Interviewer: How does a nanobody grip a surface where exposed hydrophobic side chains and backbone groups lie beside a highly charged helix? That is the problem posed by this TFIIB-type zinc ribbon-containing protein from Methanomicrobia.

Target: MEEDFSIEPDEKMIKVCPVCGNSDLYYEAGGYMGMVYHCKNCGYIGSLVVEANEEMIKKIKEDYRSEKDKKNE

Starting nanobody: QVQLVESGGGLVQAGGSLRLSCAASGYTSDIFAIGWFRQAPGKEREGVAAMYLRTELPLYADSVKGRFTISRDKGKNTVYLQMDSLKPEDTATYYCAAFILDIGGGATEHWGQGTQVTVSS

Backbone model:
Amino acid sequence: MEEDFSIEPDEKMIKVCPVCGNSDLYYEAGGYMGMVYHCKNCGYIGSLVVEANEEMIKKIKEDYRSEKDKKNE
Amino acid sequence: QVQLVESGGGLVQAGGSLRLSCAASGYTSDIFAIGWFRQAPGKEREGVAAMYLRTELPLYADSVKGRFTISRDKGKNTVYLQMDSLKPEDTATYYCAAFILDIGGGATEHWGQGTQVTVSS
């Protein structure tokens, strides 16, 4: 007999770099540049951060990888 | 030089709707994302929604997901924020920002002047 309880977990959102999708970020408040995020993976520095689930992170990473690979022609 | 013009703010009762517009003009070809941020008095500024312009991937803060929708005009750098089911806790100054990647990985940011949204109970 099946229960009517849903077993779908809530999607977990984490903060990632808007450029490369990596989560290795640190937040600087009140410094020379104001309130900004720093990405340790790709060097992004800015106020935009993305809260994303696993599927969204994959899309961001795929786009980033695709753009880097296109530089050769 | 990018210029941003926000519009659409105002006073609305809880449960109501507003549509914010952010029109980007000037040298806009290098903008990779346009986002909406908000700041209530005594609180830190927080991100609300953003859109990648090349892929049109929409992004939302958890607190507005399902209630707010970001969209854009095709071929223009005008971005809209449709805000439905508004709550008093959505009261804030809403800012539009455009993001351009610099060569060194830093972002050049262009911010609008802000538009007030007040949701009365």

Designer: It has to cover the nonpolar patches while satisfying the polar groups it buries. The structures and binding changes here are all computed, with no laboratory measurement. Numbering is sequential along each chain, rather than by an antibody scheme. Each step makes substitutions in the incumbent, the best binder so far.

Interviewer: How does F32L+Y52I+A107W+E109H alter the interaction?

Designer: It is predicted to diminish it, and no reliable pose emerges. In the starting binder, CDR2's Y52 lies against target P18 and I60, while in CDR3, A107 pairs backbones with target I45 and E109 hydrogen-bonds to target S47. Any of these could be disrupted.

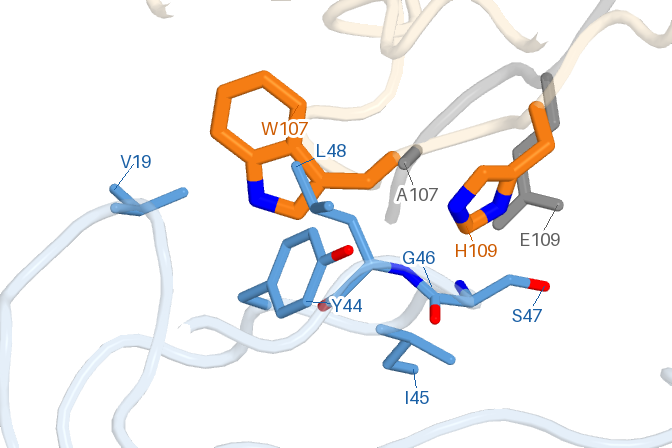
A107W+E109H overlaid on the earlier pose near target I45 and S47, with old side chains gray, new ones orange and target residues blue. Here and below, any dashes link polar atoms that lie close in one sampled model; the text counts only contacts that most of the models share.

Interviewer: Tell me if Y52R+L101I+A107I compromises binding.

Designer: Yes, predicted binding suffers, with no dependable pose. Arginine puts a charge where the binder's ring covered target P18 and I60, and isoleucine reshapes CDR3's contact from L101 to target V19 and Y44. The culprit is not isolated.

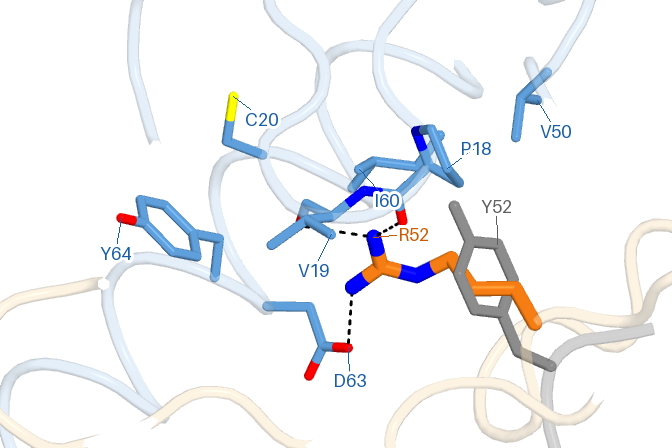
Y52R beside target P18, I60 and D63.

Interviewer: Does F99V+G106A enhance binding?

Designer: No, it reduces predicted binding and leaves the pose uncertain. Valine may be too short to reach target L48 as the binder's F99 does. Binder G106 only grazes the target, but alanine could restrict how CDR3 bends.

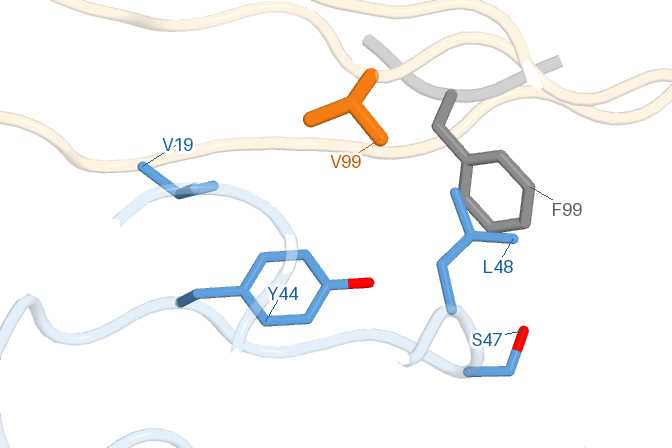
F99V near target Y44 and L48.

Interviewer: If we introduce F32L+F99Y, should we expect improvement?

Designer: Yes, improvement is expected, and this becomes the incumbent. In CDR1, L32 settles against target V19, which phenylalanine only brushed. Binder Y99 keeps target L48 and adds Y44, plausibly extending the nonpolar cover. The pose shifts: binder A107 loses its backbone pairing, while D30 gains a salt bridge to target K71.

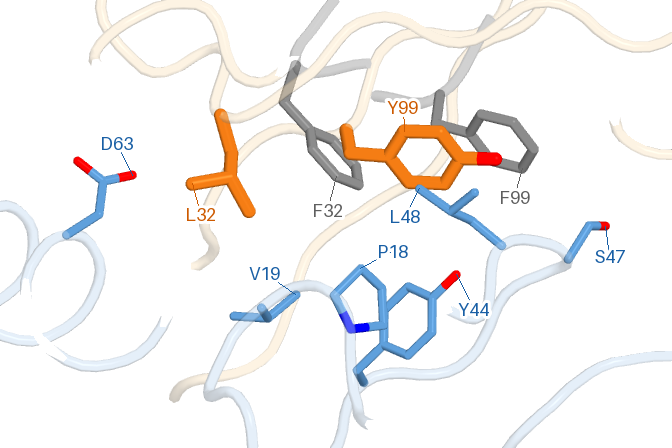
F32L+F99Y with target V19, Y44 and L48.

Interviewer: What does D30A+L59T+G106F+A107S do to the interaction?

Designer: The predicted interaction is greatly diminished, with no credible pose. Alanine cannot keep the salt bridge to target K71, and threonine offers target V50 less hydrocarbon than leucine. Binder G106 now pairs backbones with target C42, an arrangement phenylalanine may hinder.

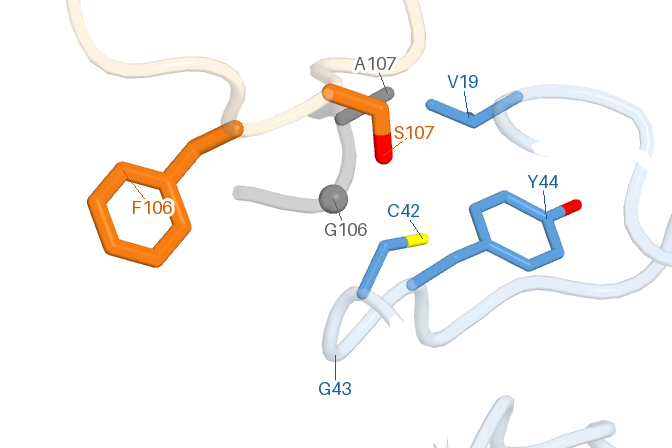
G106F+A107S near target V19, C42 and Y44.

Interviewer: Does R54K+L59F+G105E+A107I compromise binding?

Designer: Yes, it is predicted to. Binder R54 engages target D63, S66 and E67, whereas lysine keeps only the D63 salt bridge. Binder F59 and I107 add nonpolar contacts, but E105 finds no steady partner and G106 loses its bond to target C42. The added packing apparently cannot cover the losses.

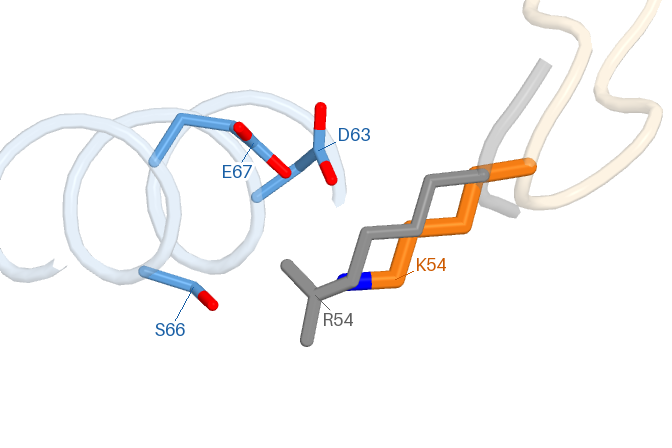
R54K facing target D63, S66 and E67.

Interviewer: Does Y52W+R54I+L101V enhance binding?

Designer: Yes, it enhances predicted binding and is carried forward. Binder W52 keeps the hydrogen bond to target P18's backbone, and its broader ring adds V50 and D63 to the packing on P18 and I60. Binder I54 gives up the salt bridges, instead resting on target E67 and bonding to D63 through its backbone. Binder V101 retains leucine's contacts with target Y64, E67 and K71. Wider packing may explain the gain, though all three share the credit.

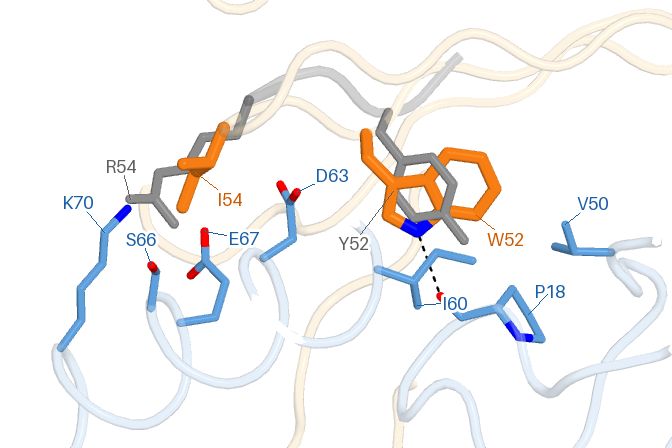
Y52W+R54I with target P18, V50, I60, D63 and E67.

Interviewer: Should we expect improvement from D102Q+A107W?

Designer: No, expect a steep decline, without a trustworthy pose. Binder D102 scarcely meets target K71, though glutamine removes a possible attraction. Binder A107 sits against target V19, where tryptophan may be too bulky.

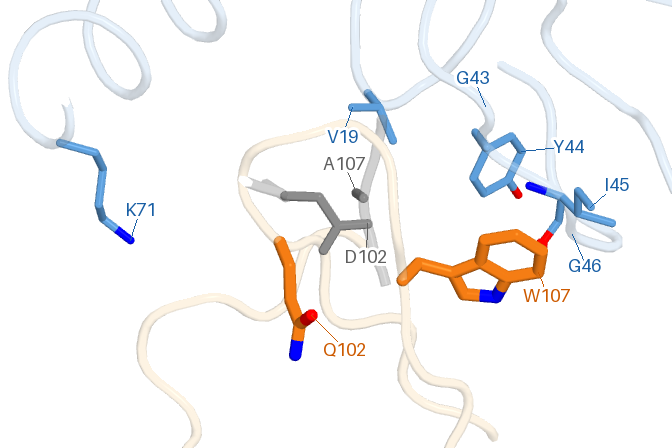
D102Q+A107W near target V19, Y44 and K71.

Interviewer: State how L53M+A107I alters the interaction.

Designer: It is sharply diminished in the prediction. Binder position 53 skims target D63 either way. Binder I107 adds target Y44 to its V19 contact, but neighbouring G106 loses its hydrogen bonds to target C42 and Y64. The branched side chain may displace the loop; the C42 bond also disappears alongside A107I in step 6.

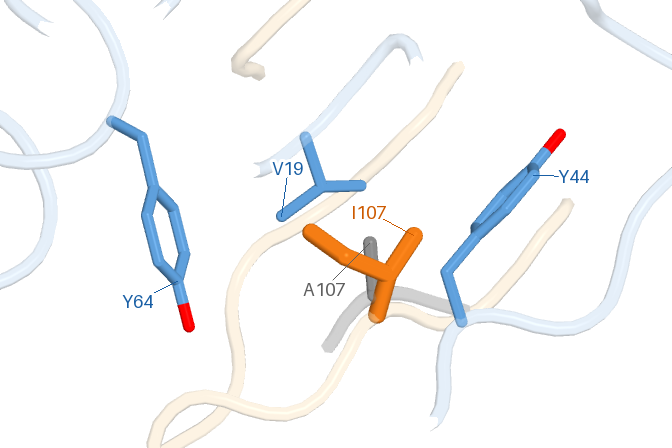
A107I beside target V19, Y44 and Y64.

Interviewer: Tell me if A50S+W52V+T55H+A107R compromises binding.

Designer: Yes, severely in the prediction, and the pose is unresolved. Valine lacks the reach and hydrogen-bond donor of binder W52. Histidine replaces the T55 hydroxyl that bonds to target D63, and arginine brings charge toward target V19. Each is a plausible cost.

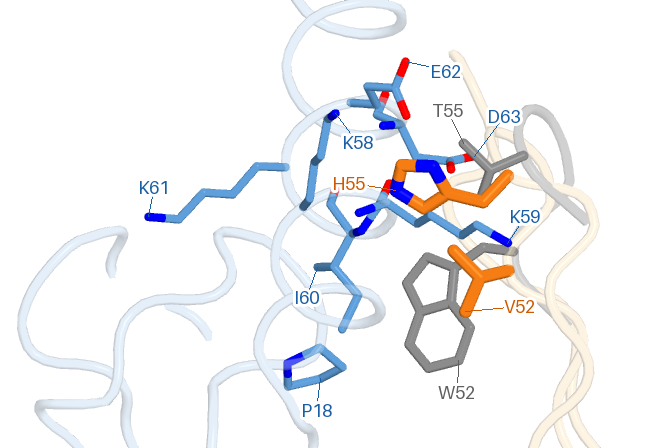
W52V+T55H overlaid on the earlier pose near target P18, I60 and D63.

Interviewer: Does D30K+L53M enhance binding?

Designer: No, predicted binding falls. Binder D30 bridges to target K71 but sits near the like charge of E67. Lysine instead bridges to target D63 and E67, in a different pose, while binder M53 has no stable contact. The new charge pairs look favourable, so they don't explain the decline.

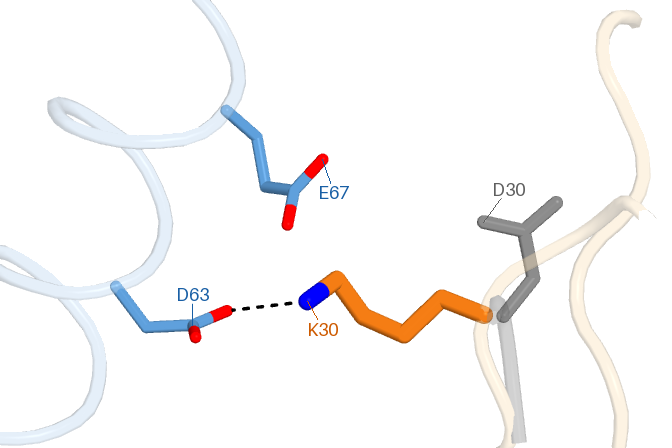
D30K near target D63 and E67, with the old binder overlaid on the new pose.

Interviewer: If we introduce L53V+L59M+Y99F, should the binder improve?

Designer: No, expect a large decline and no convincing pose. Methionine is more flexible than the leucine lying on target V50, and phenylalanine removes the hydroxyl from the ring covering target Y44 and L48. The old contacts don't explain why such conservative substitutions cost so much.

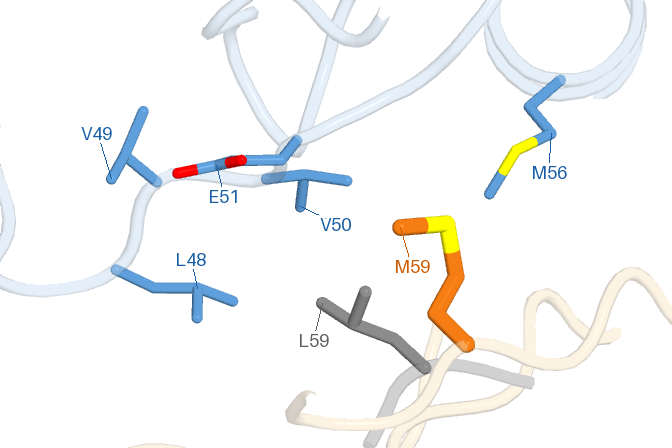
L59M near target V50 and M56.

Interviewer: How does W52N+G106Y change the interaction?

Designer: It is predicted to weaken greatly, with no settled pose. Asparagine can donate a hydrogen bond but cannot span target P18, V50 and I60 like tryptophan. Tyrosine may also disturb the binder backbone that bonds to target C42 and Y64.

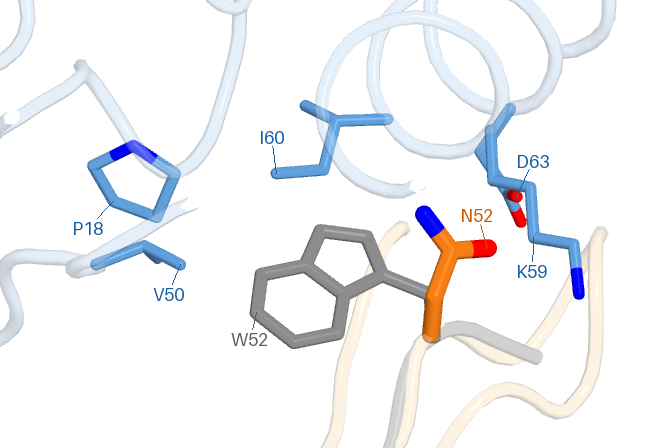
W52N overlaid on the earlier pose near target P18, V50 and I60.

Interviewer: Is binding compromised by D30E+L53F+T55P+G106K?

Designer: Yes, predicted binding drops heavily, and no pose is reliable. Proline has neither the hydroxyl nor the backbone NH of binder T55, which hydrogen-bonds to target D63. The glycine beside target C42 goes too, so the blame cannot be divided.

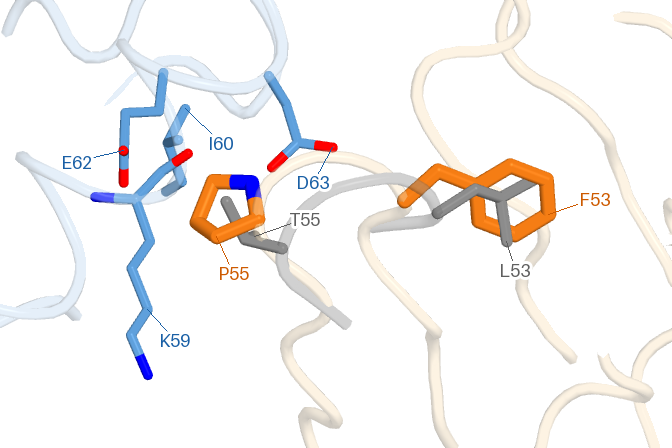
L53F+T55P overlaid on the earlier pose near target K59, E62 and D63.

Interviewer: Does Y27Q+S29R+G106N enhance binding?

Designer: No, it greatly reduces predicted binding and leaves the pose in doubt. Binder Y27 has no lasting contact, but S29's backbone bonds to target K70, which might repel arginine. Asparagine, like every replacement tried for binder G106, accompanies an unresolved pose, suggesting the loop needs glycine's flexibility.

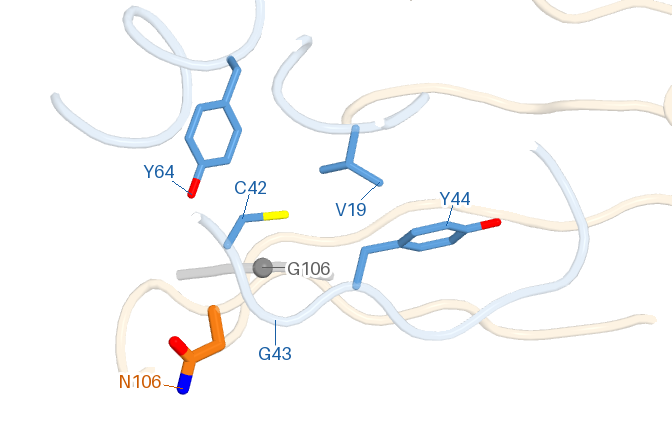
G106N near target C42 and Y64.

Interviewer: Should we expect D30K+T55S+P58A+I103R to improve the binder?

Designer: Yes, improvement is expected, making this the incumbent. Binder R103 reaches target N72, where isoleucine only grazed K71. Binder S55 keeps threonine's hydrogen bonds to target D63, and A58, like proline, makes no steady contact. Binder K30 sheds both the K71 salt bridge and the repulsion from target E67. Elsewhere, binder L59 gains target M56. Since D30K also appears in step 11's decline, its value may depend on its companions.

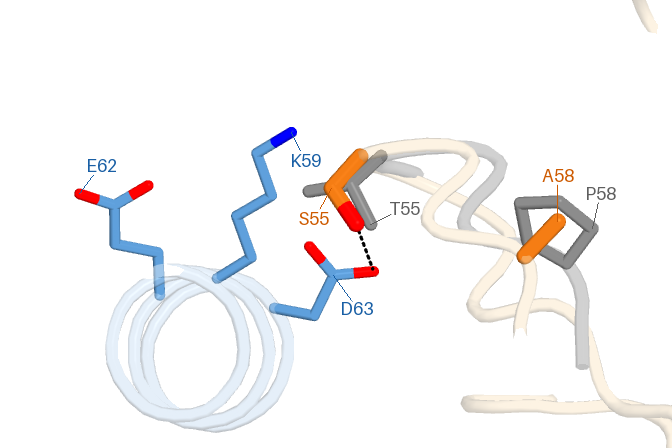
T55S+P58A near target K59, E62 and D63.

Interviewer: State how K30D+W52Y+E109M alters the interaction.

Designer: The predicted interaction is much diminished. Binder D30 recovers the target K71 salt bridge, along with the repulsion from E67. Binder Y52 still bonds to target P18's backbone but loses packing on P18 and V50. Methionine cannot replace binder E109's hydrogen bonds to target S47 and makes no steady contact. Those losses probably outweigh the restored bridge.

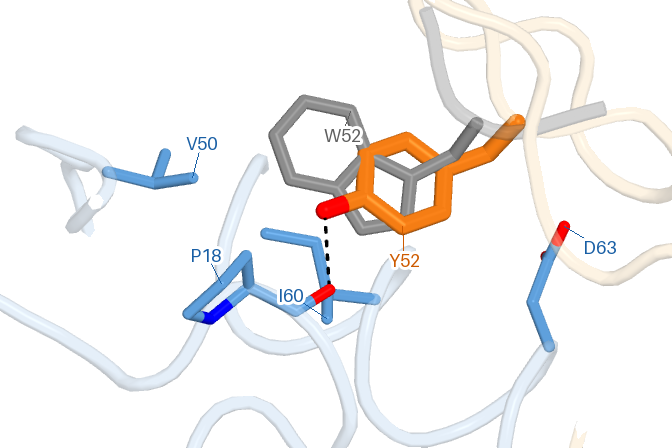
W52Y with target P18, V50, I60 and D63.

Interviewer: Which design is best overall?

Designer: The incumbent from step 16, carrying D30K+F32L+Y52W+R54I+T55S+P58A+F99Y+L101V+I103R. It is predicted to bind far better than the start, with a confidently modelled interface.

Final nanobody: QVQLVESGGGLVQAGGSLRLSCAASGYTSKILAIGWFRQAPGKEREGVAAMWLISELALYADSVKGRFTISRDKGKNTVYLQMDSLKPEDTATYYCAAYIVDRGGGATEHWGQGTQVTVSS

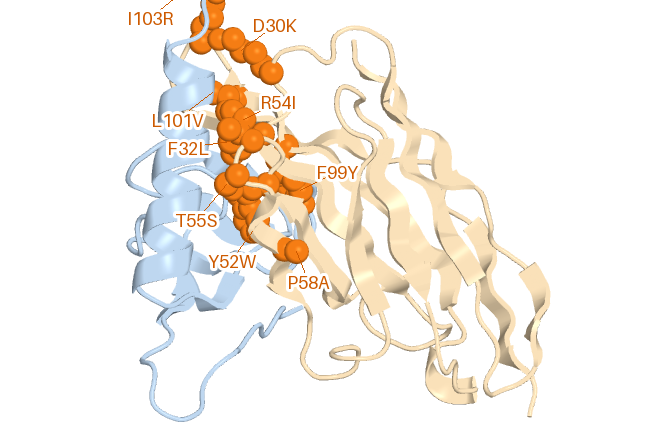
The final complex, with the target pale blue, the binder pale orange and side chains that differ from the start as orange spheres.

Interviewer: What does this target want from a binder?

Designer: The predictions favor broad nonpolar cover held in place by hydrogen bonds. On the binder, that means tryptophan at 52 over target P18, V50 and I60, tyrosine at 99 over target Y44 and L48, and leucines at 32 and 59 against target V19 and V50, respectively. Along the target's helix, they favor aliphatic side chains at binder 54 and 101, and a small hydroxyl-bearing one at 55 for target D63. Binder E109 supplies hydrogen bonds to target S47, and R103 reaches target N72.

They also favor keeping binder G106 and A107 small, with the loop's backbone against target C42. Avoid bulk there, nonaromatic residues at 52, and adding salt bridges or packing at the expense of the existing fit. Because substitutions always come in groups, each of these preferences remains an inference.